# Fitting a nanobody to a hydrophobic patch on HigA

A patch of exposed phenylalanines and leucines, bordered by charged residues, poses two chemical problems. A binder has to cover the nonpolar surface closely enough to displace water, and it has to offer suitable partners to the polar groups around it. Here the patch belongs to a bacterial addiction module antidote protein of the HigA family, and the binder is a nanobody. All structures and binding effects described here are computed, and none has been measured.

Target sequence: MSNKKNLLPMIHPGEILLEEFIRPLDLSLAAVSRATSIPASRLTEITKCRRSITAETALRLARFFGTTPAFWVGLQAEHDLEAAERAVGKKVKKEVTALAR

Starting nanobody: EVQLVESGGGLVQAGGSLRLFCAASGFTYDDYIGSWLRQAPGKRREWVALINPNGNTEYADSVKDRFTISRDNAKNTVSLQMNSLKPEDTAIYFCARVAFSYRGGRTSVKTYWGQGTQVTVSS

Structure prediction before any mutation:
Amino acid sequence: MSNKKNLLPMIHPGEILLEEFIRPLDLSLAAVSRATSIPASRLTEITKCRRSITAETALRLARFFGTTPAFWVGLQAEHDLEAAERAVGKKVKKEVTALAR
Amino acid sequence: EVQLVESGGGLVQAGGSLRLFCAASGFTYDDYIGSWLRQAPGKRREWVALINPNGNTEYADSVKDRFTISRDNAKNTVSLQMNSLKPEDTAIYFCARVAFSYRGGRTSVKTYWGQGTQVTVSS
């Protein structure tokens, strides 16, 4: 199972898909691909954390697993915001002045 | 404490039927995937069937049309009806539930496992 403890790496939604859904259920990527009509290569890239979950993919995963689409979109948004904060957060704070009260 | 307990396993002749039950205690999630998996001696654990929160079901090809997964929310139970059993169905059967939610930017996903029940199909 996922051993995400005390580590500070970002959580990619592909990691959640693989470690919290696919592996505990012992599904193959081929079976998920057939059930969702998501190409198997796309699922591979998502679970390897190389590809984001789009809104359409979120709809397909939600229908198959019985989550809401917002579950997947939210995980992706959280990941993307954290990634952006790490990459440009200091630059944004330096370049953009908060609106006065 | 959440516990999943399987029952209904045993010895049956080929062509026979068994019904497995997975009862949950302390489990209060409304949204979960209920699932059955099995592990035969010397083989990897494999998925058998699932039922998602919407009531949709999926089956491994090897059991399709012979096995039926169902859920009884009032009894907090997920069941597996196994018909036309074959010696190849001999395995330890495990139930699992993947519980999840997403609210206010917070993700919750947790998997619960039963201890397994033996099914033996003799020729």

Residues are numbered sequentially along each chain, without an antibody numbering scheme. The nanobody's binding loops, CDR1, CDR2 and CDR3, cover target Phe21, Leu25, Phe64, Phe65 and Phe71, while its framework meets the stretch from Pro24 to Leu27. Each trial alters the working design, meaning the best design so far, and is compared with it.

## CDR2 and CDR3 on the aromatic patch

Trial 1 combines Glu58→Arg and Val109→Tyr. In CDR2, Glu58 rests against target Phe64, while in CDR3, Val109 meets target Glu20, Phe21 and Phe71. The variant is a poorer predicted binder and is set aside. It has no reliable modelled pose, so its contacts are unknown. Tyrosine may be too large for the valine's space, or arginine may be repelled by target Arg63.

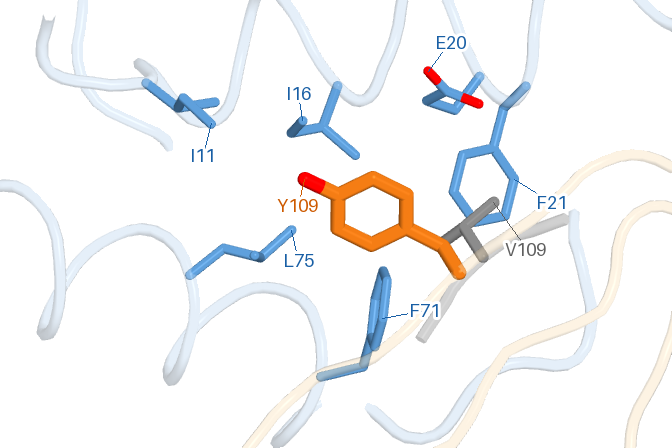
Val109→Tyr near target Glu20, Phe21 and Phe71, with the old side chain gray, the new one orange and target residues blue. Dashes in these pictures mark polar contacts in a single prediction; the text goes by what most predictions agree on, which may be fewer bonds.

Trial 2 makes Pro53→Asp and Phe100→Thr. Both original residues touch target Gly66, and Phe100 also reaches Phe21, Thr67 and Phe71. The result is a much poorer predicted binder that cannot be placed with confidence. Threonine probably cannot cover the surface that an aromatic ring does, although trading a rigid proline for a charged residue could also be costly.

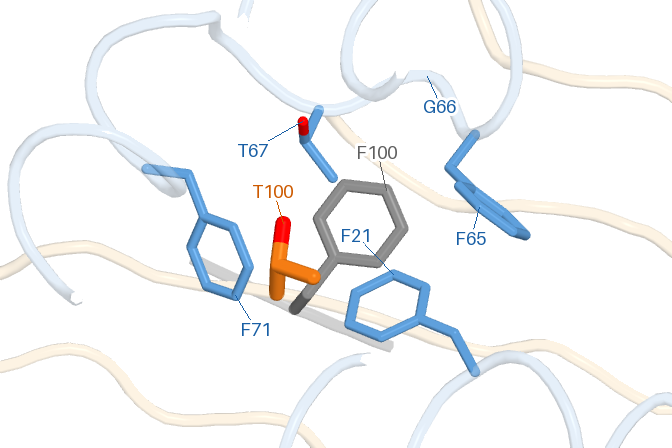
Phe100→Thr among target Phe21, Gly66, Thr67 and Phe71.

Trial 3 changes two CDR3 neighbours, Ser101→Val and Tyr102→Ile. The serine only grazes target Phe71, whereas the tyrosine lies across Ala70, Phe71 and Gly74. This gives a poorer predicted binder with an uncertain pose. A flat ring may suit the shallow surface over alanine and glycine better than a branched chain does, but the two effects cannot be separated.

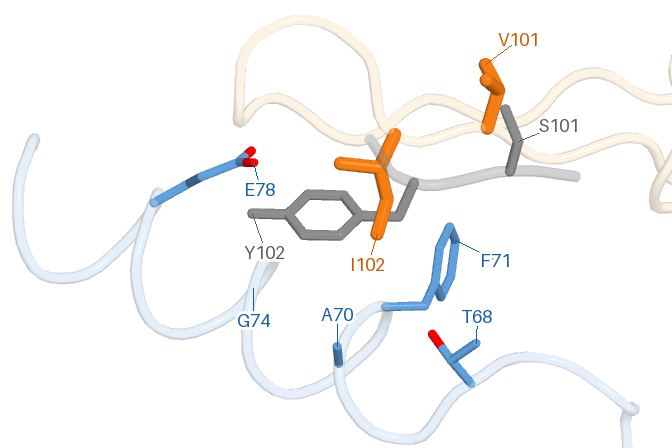
Tyr102→Ile and Ser101→Val beside target Ala70, Phe71 and Gly74.

Trial 4 introduces Val98→Phe and Thr107→Tyr. Val98 sits against target Phe21 and Leu25, and Thr107 against Phe71 and Leu75. The pair makes a poorer predicted binder, and no dependable complex emerges. Both small side chains already reach the target, so a ring at either position may crowd the interface, however well its chemistry matches.

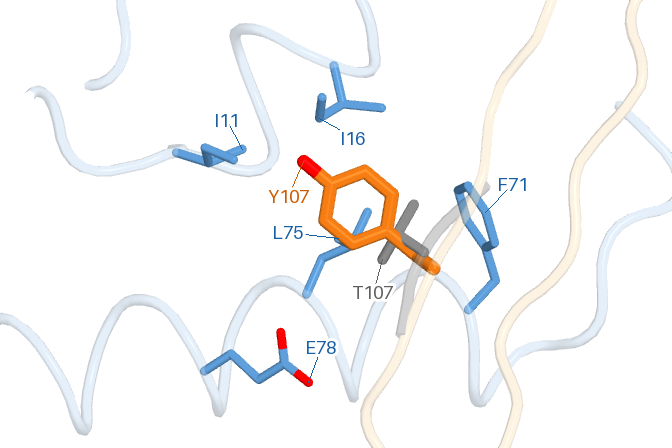
Thr107→Tyr near target Phe71, Leu75 and Glu78.

Trial 5 pairs Gly105→Arg with Thr107→Val. The glycine brushes target Glu78, and the threonine touches Phe71 and Leu75. The variant is about as good a predicted binder as the working design, which stays in place. Arg105 forms no salt bridge with Glu78, and Val107 keeps only Phe71. Binder Phe100 also loses target Phe71, and Tyr102 loses Ala70 and Gly74. The contacts do not explain why these losses cost so little.

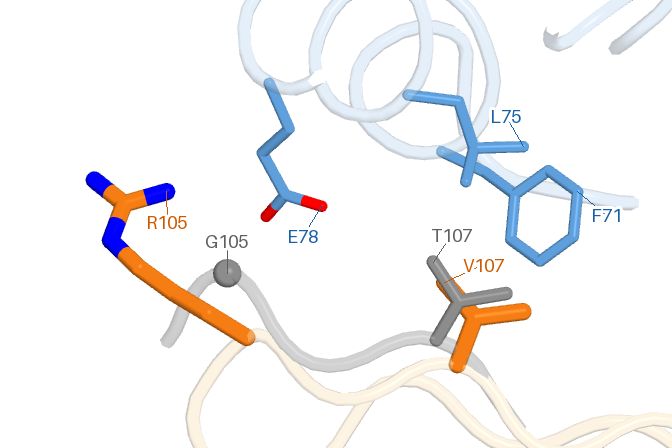
Thr107→Val and Gly105→Arg with target Phe71, Leu75 and Glu78.

Trial 6 tests Ser101→Tyr and Lys110→Pro. Ser101 has only marginal contact with target Phe71, and Lys110 has no steady partner on the target. A much poorer predicted binder results, with no trustworthy pose. Loop shape is a plausible cause: proline restricts the backbone and removes a hydrogen bond donor, while tyrosine needs far more room than serine.

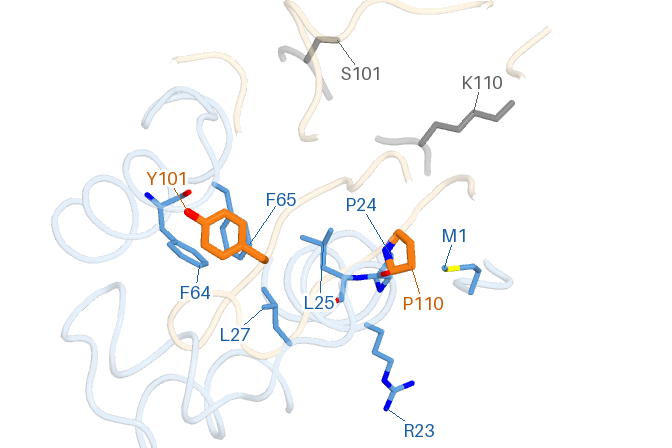
Lys110→Pro and Ser101→Tyr, laid onto the working design's pose, with target residues including Pro24, Leu25 and Phe64.

Trial 7 makes Val98→Ile, beside target Phe21 and Leu25, and Thr107→Val, beside Phe71 and Leu75. It is neither a clearly better nor a clearly poorer predicted binder, and is not kept. Both new residues retain the old partners. This suggests that the threonine hydroxyl is dispensable, although opposing effects of the two substitutions could be cancelling.

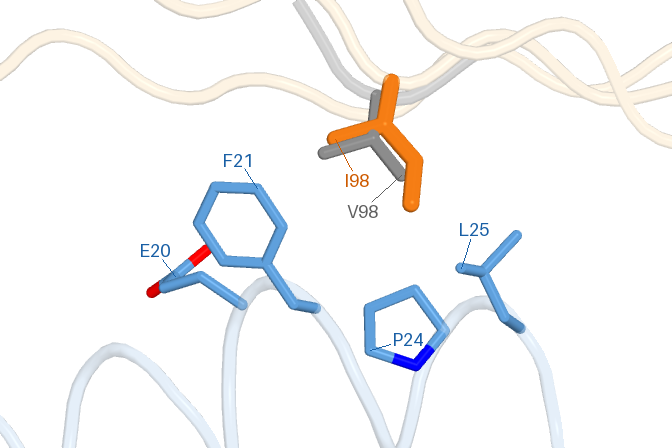
Val98→Ile near target Glu20, Phe21, Pro24 and Leu25.

Trial 8 combines Glu58→Tyr, at the contact with target Phe64, and Thr107→Pro, at the contact with Phe71 and Leu75. This variant is a better predicted binder, and both substitutions enter the working design. The partners are unchanged, so the gain may lie in how they are met. Tyrosine offers Phe64 an aromatic face in place of a charge, and proline offers compact nonpolar surface while possibly steadying CDR3. Either or both could be responsible.

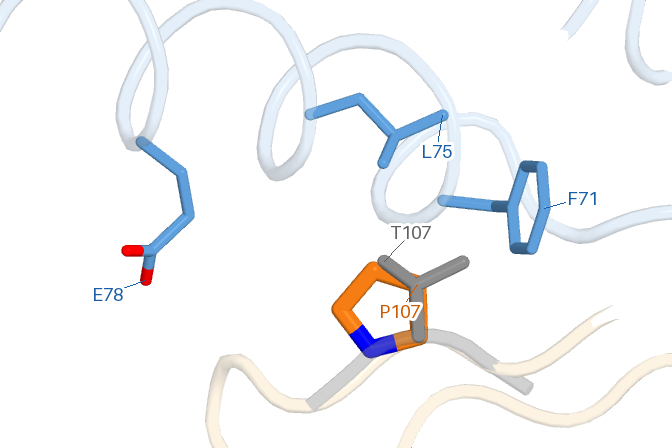
Thr107→Pro beside target Phe71, Leu75 and Glu78.

## Along the CDR3 loop

Trial 9 replaces two serines that lightly touch target Phe71, through Ser101→Gly and Ser108→Gly. Against the new working design, this is a much poorer predicted binder, and its placement is unreliable. Glycines allow the backbone many more conformations, which may loosen the loop that presents binder Phe100 and Tyr102.

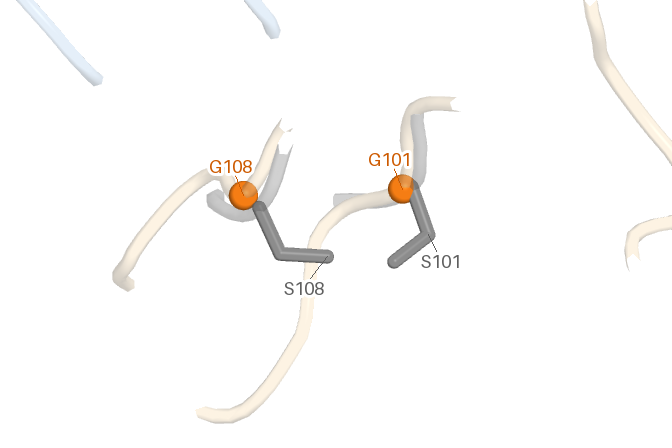
Ser101→Gly and Ser108→Gly, with no target residue close enough to be drawn.

Trial 10 makes Ser101→Asp and Tyr102→Ile, altering the light touch on target Phe71 and the ring that covers Ala70, Phe71 and Gly74. The outcome is a much poorer predicted binder whose contacts cannot be assigned. Trial 3 shares the isoleucine and loses less, hinting that a charge at 101 adds a penalty, though the working design differs between the two.

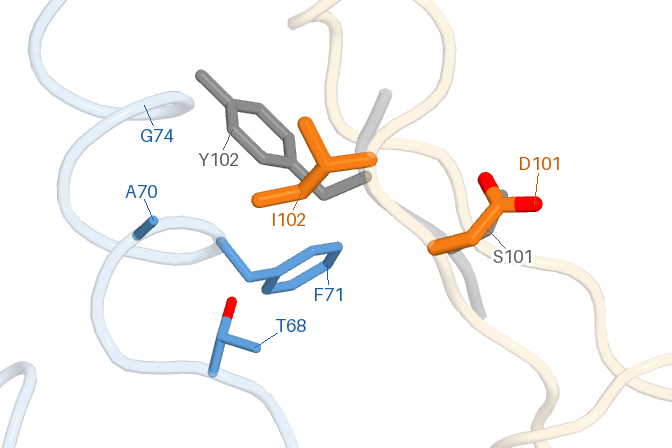
Tyr102→Ile and Ser101→Asp near target Thr68, Ala70, Phe71 and Gly74.

Trial 11 takes Val98→Ile alone, adding one carbon against target Phe21 and Leu25. It yields a poorer predicted binder. Isoleucine keeps both partners, but target Asp26 loses its salt bridge to binder Arg45 and its contact with Leu37, and binder Leu50 shifts from target Leu27 to Leu25. The extra bulk may nudge the framework out of position. Trial 7, with different residues at 58 and 107, shows no such disturbance.

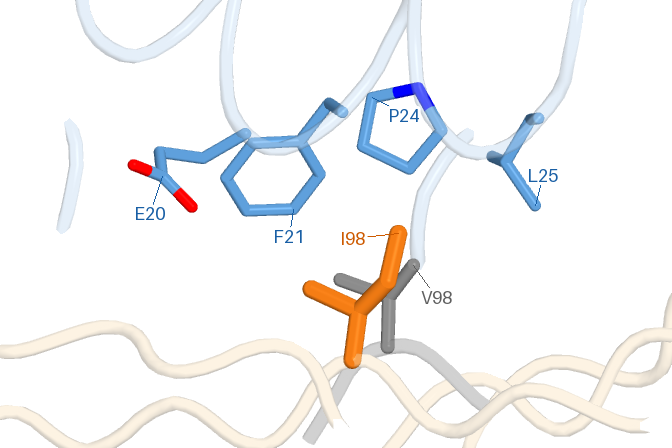
Val98→Ile beside target Phe21, Pro24 and Leu25.

## CDR1 and the rim of the site

Trial 12 removes a charge with Asp31→Asn, at a CDR1 position that has no lasting target contact. The variant is a comparable predicted binder and is not carried forward. Asn31 also has no steady partner, which probably explains the indifference. Elsewhere, binder Arg45 adds packing against target Asp26, and Tyr102 loses target Gly74.

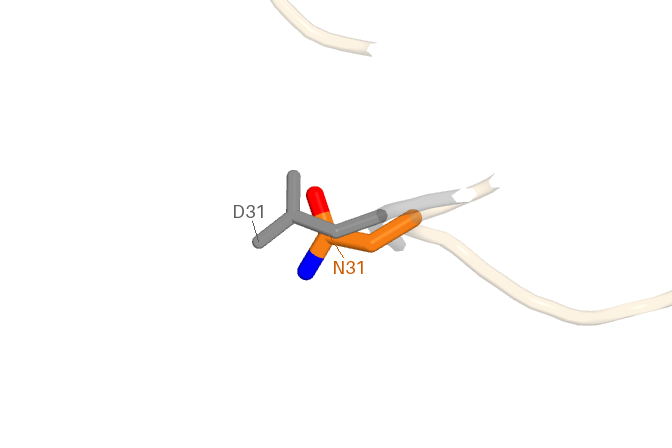
Asp31→Asn, with no target residue near enough to show.

Trial 13 makes Ser35→Gln in CDR1, where the serine just reaches target Leu25. This single substitution produces a much poorer predicted binder with no well-defined pose. Position 35 lies between binder Ile33 and Leu37, both of which contact Leu25, so a longer polar side chain probably intrudes on their hydrophobic packing.

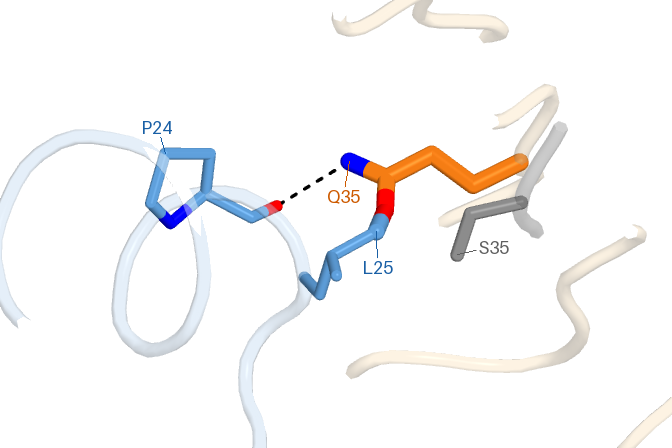
Ser35→Gln next to target Pro24 and Leu25.

Trial 14 adds a charge in CDR2 with Asn56→Asp, where the asparagine grazes target Arg63. It is a better predicted binder, and Asp56 joins Tyr58 and Pro107 in the working design. Contact with Arg63 remains light in this model, while binder Tyr58 gains target Ala35. Electrostatics is the likely reason: aspartate has nearly the shape of asparagine and can attract an arginine without close packing.

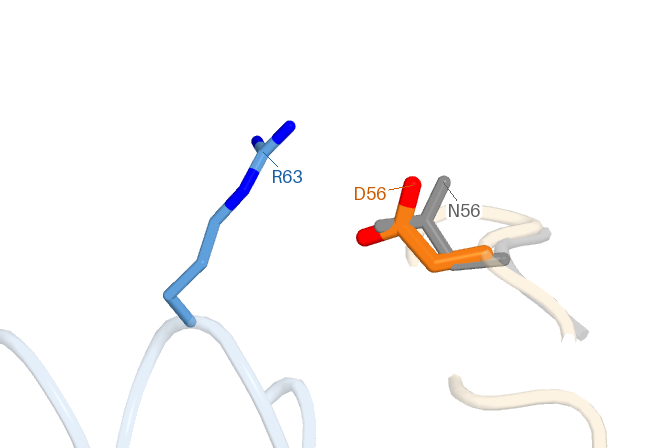
Asn56→Asp beside target Arg63.

## Around target Leu25, Leu27 and Gly66

Trial 15 applies Val98→Ile to this updated design, in which the valine still meets target Phe21 and Leu25. The variant is a poorer predicted binder, so valine stays. Ile98 holds Leu25 but loses Phe21, and binder Leu50 loses target Leu27, as it does in trial 11. With Tyr58 and Pro107 present, there seems to be little room for even one extra carbon.

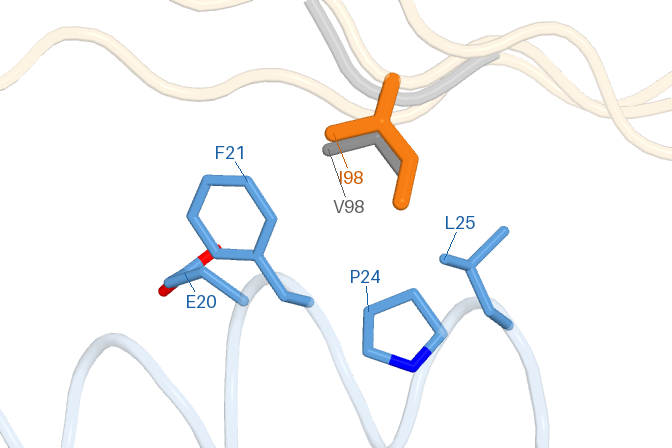
Val98→Ile with target Glu20, Phe21, Pro24 and Leu25.

Trial 16 tests Leu50→Asn in CDR2, where the leucine lies against target Leu27. The result is a much poorer predicted binder without a credible pose. The two side chains are broadly similar in shape, which points to polarity: an amide buried against leucine would give up hydrogen bonds to water with little in return.

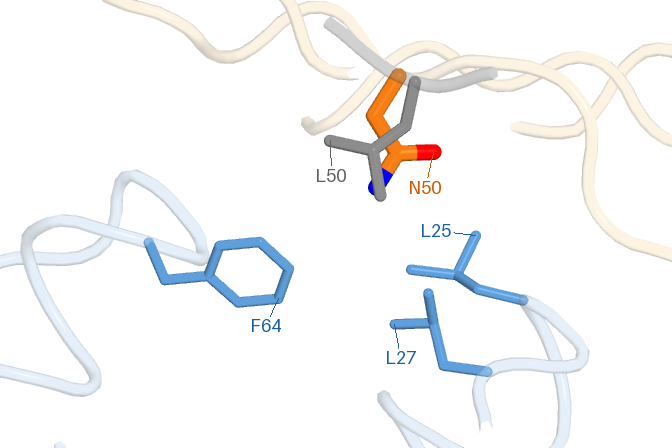
Leu50→Asn among target Leu25, Leu27 and Phe64.

Trial 17 makes Pro53→Phe at the contact with target Gly66. This too is a much poorer predicted binder, and its position on the target is unresolved. Aspartate at 53 also accompanies a large loss in trial 2. Since the two replacements are so different, proline's compact shape or its hold on the CDR2 backbone may be what matters.

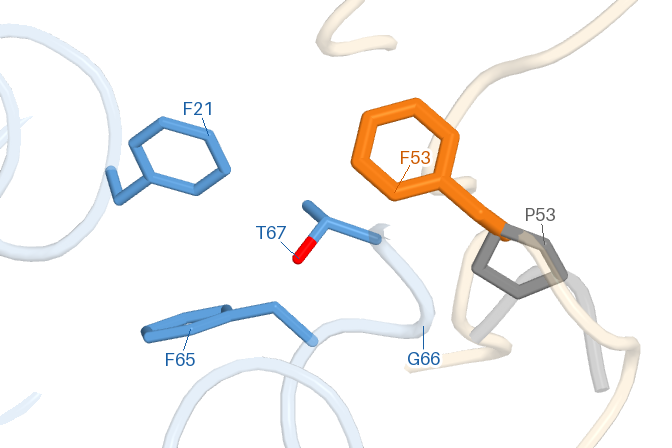
Pro53→Phe near target Phe21, Phe65, Gly66 and Thr67.

## The outer side of CDR3

Trial 18 combines Arg103→Ser and Ser108→Asn, at positions with no steady target contact in the working design. The variant is a better predicted binder, and both substitutions are kept. Neither new residue gains a steady partner, so the contacts do not explain the result. A change in the loop's charge or preferred shape is possible.

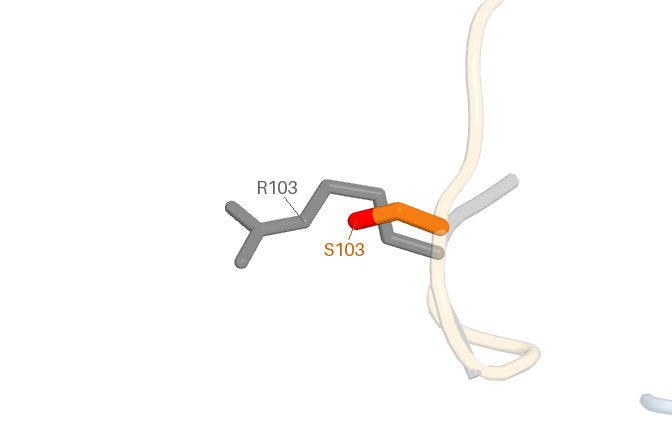
Arg103→Ser, with no target residue within drawing range.

## The whole interface

The design from trial 18 is the best overall and a much better predicted binder than the start. It carries Asn56→Asp, Glu58→Tyr, Arg103→Ser, Thr107→Pro and Ser108→Asn.

Final nanobody: EVQLVESGGGLVQAGGSLRLFCAASGFTYDDYIGSWLRQAPGKRREWVALINPNGDTYYADSVKDRFTISRDNAKNTVSLQMNSLKPEDTAIYFCARVAFSYSGGRPNVKTYWGQGTQVTVSS

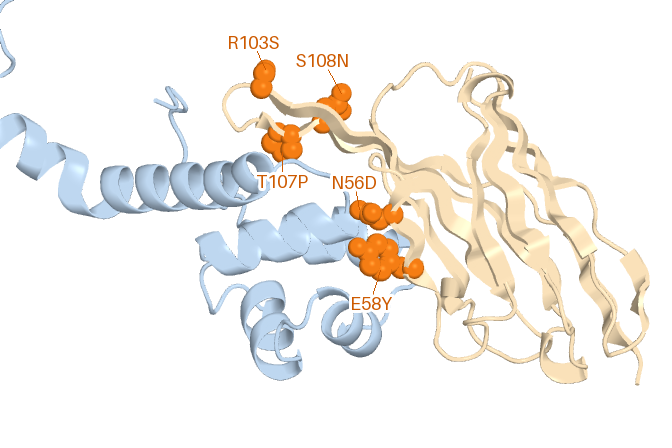
The final complex, with the target pale blue, the binder pale orange and the side chains that differ from the start as orange spheres.

At the centre of this site, the predictions favor closely fitted nonpolar side chains. Binder Ile33 covers target Phe21, Leu25 and Phe65, Val98 meets Leu25, and Leu50 meets Leu27 and Phe64. In CDR3, aromatic Phe100 and Tyr102 and compact Pro107 and Val109 share the surface around target Phe21 and Phe71. In CDR2, Pro53 sits on target Gly66, and Tyr58, favored jointly with Pro107, spans Ala35 and Phe64.

At the rim, they favor complementary polar groups. In the final model, binder Asp56, Asp61 and Arg45 form salt bridges with target Arg63, Arg34 and Asp26, respectively. Binder Asn52 hydrogen bonds to the backbone of target Arg63 and Phe64, while framework Trp47 and Trp113 add packing and hydrogen bonds at target Asp26 and Pro24. Of these positions, only 56 is tested directly.

The predictions disfavor extra bulk at binder position 98, glutamine at 35, a polar residue at 50 and the replacement of Pro53. Paired trials also argue, less specifically, against removing the rings at 100 and 102, placing tyrosine at 107 or 109, or replacing Ser101. This target appears to want a snug hydrophobic centre, matching charges at its edge and loops that hold their shape.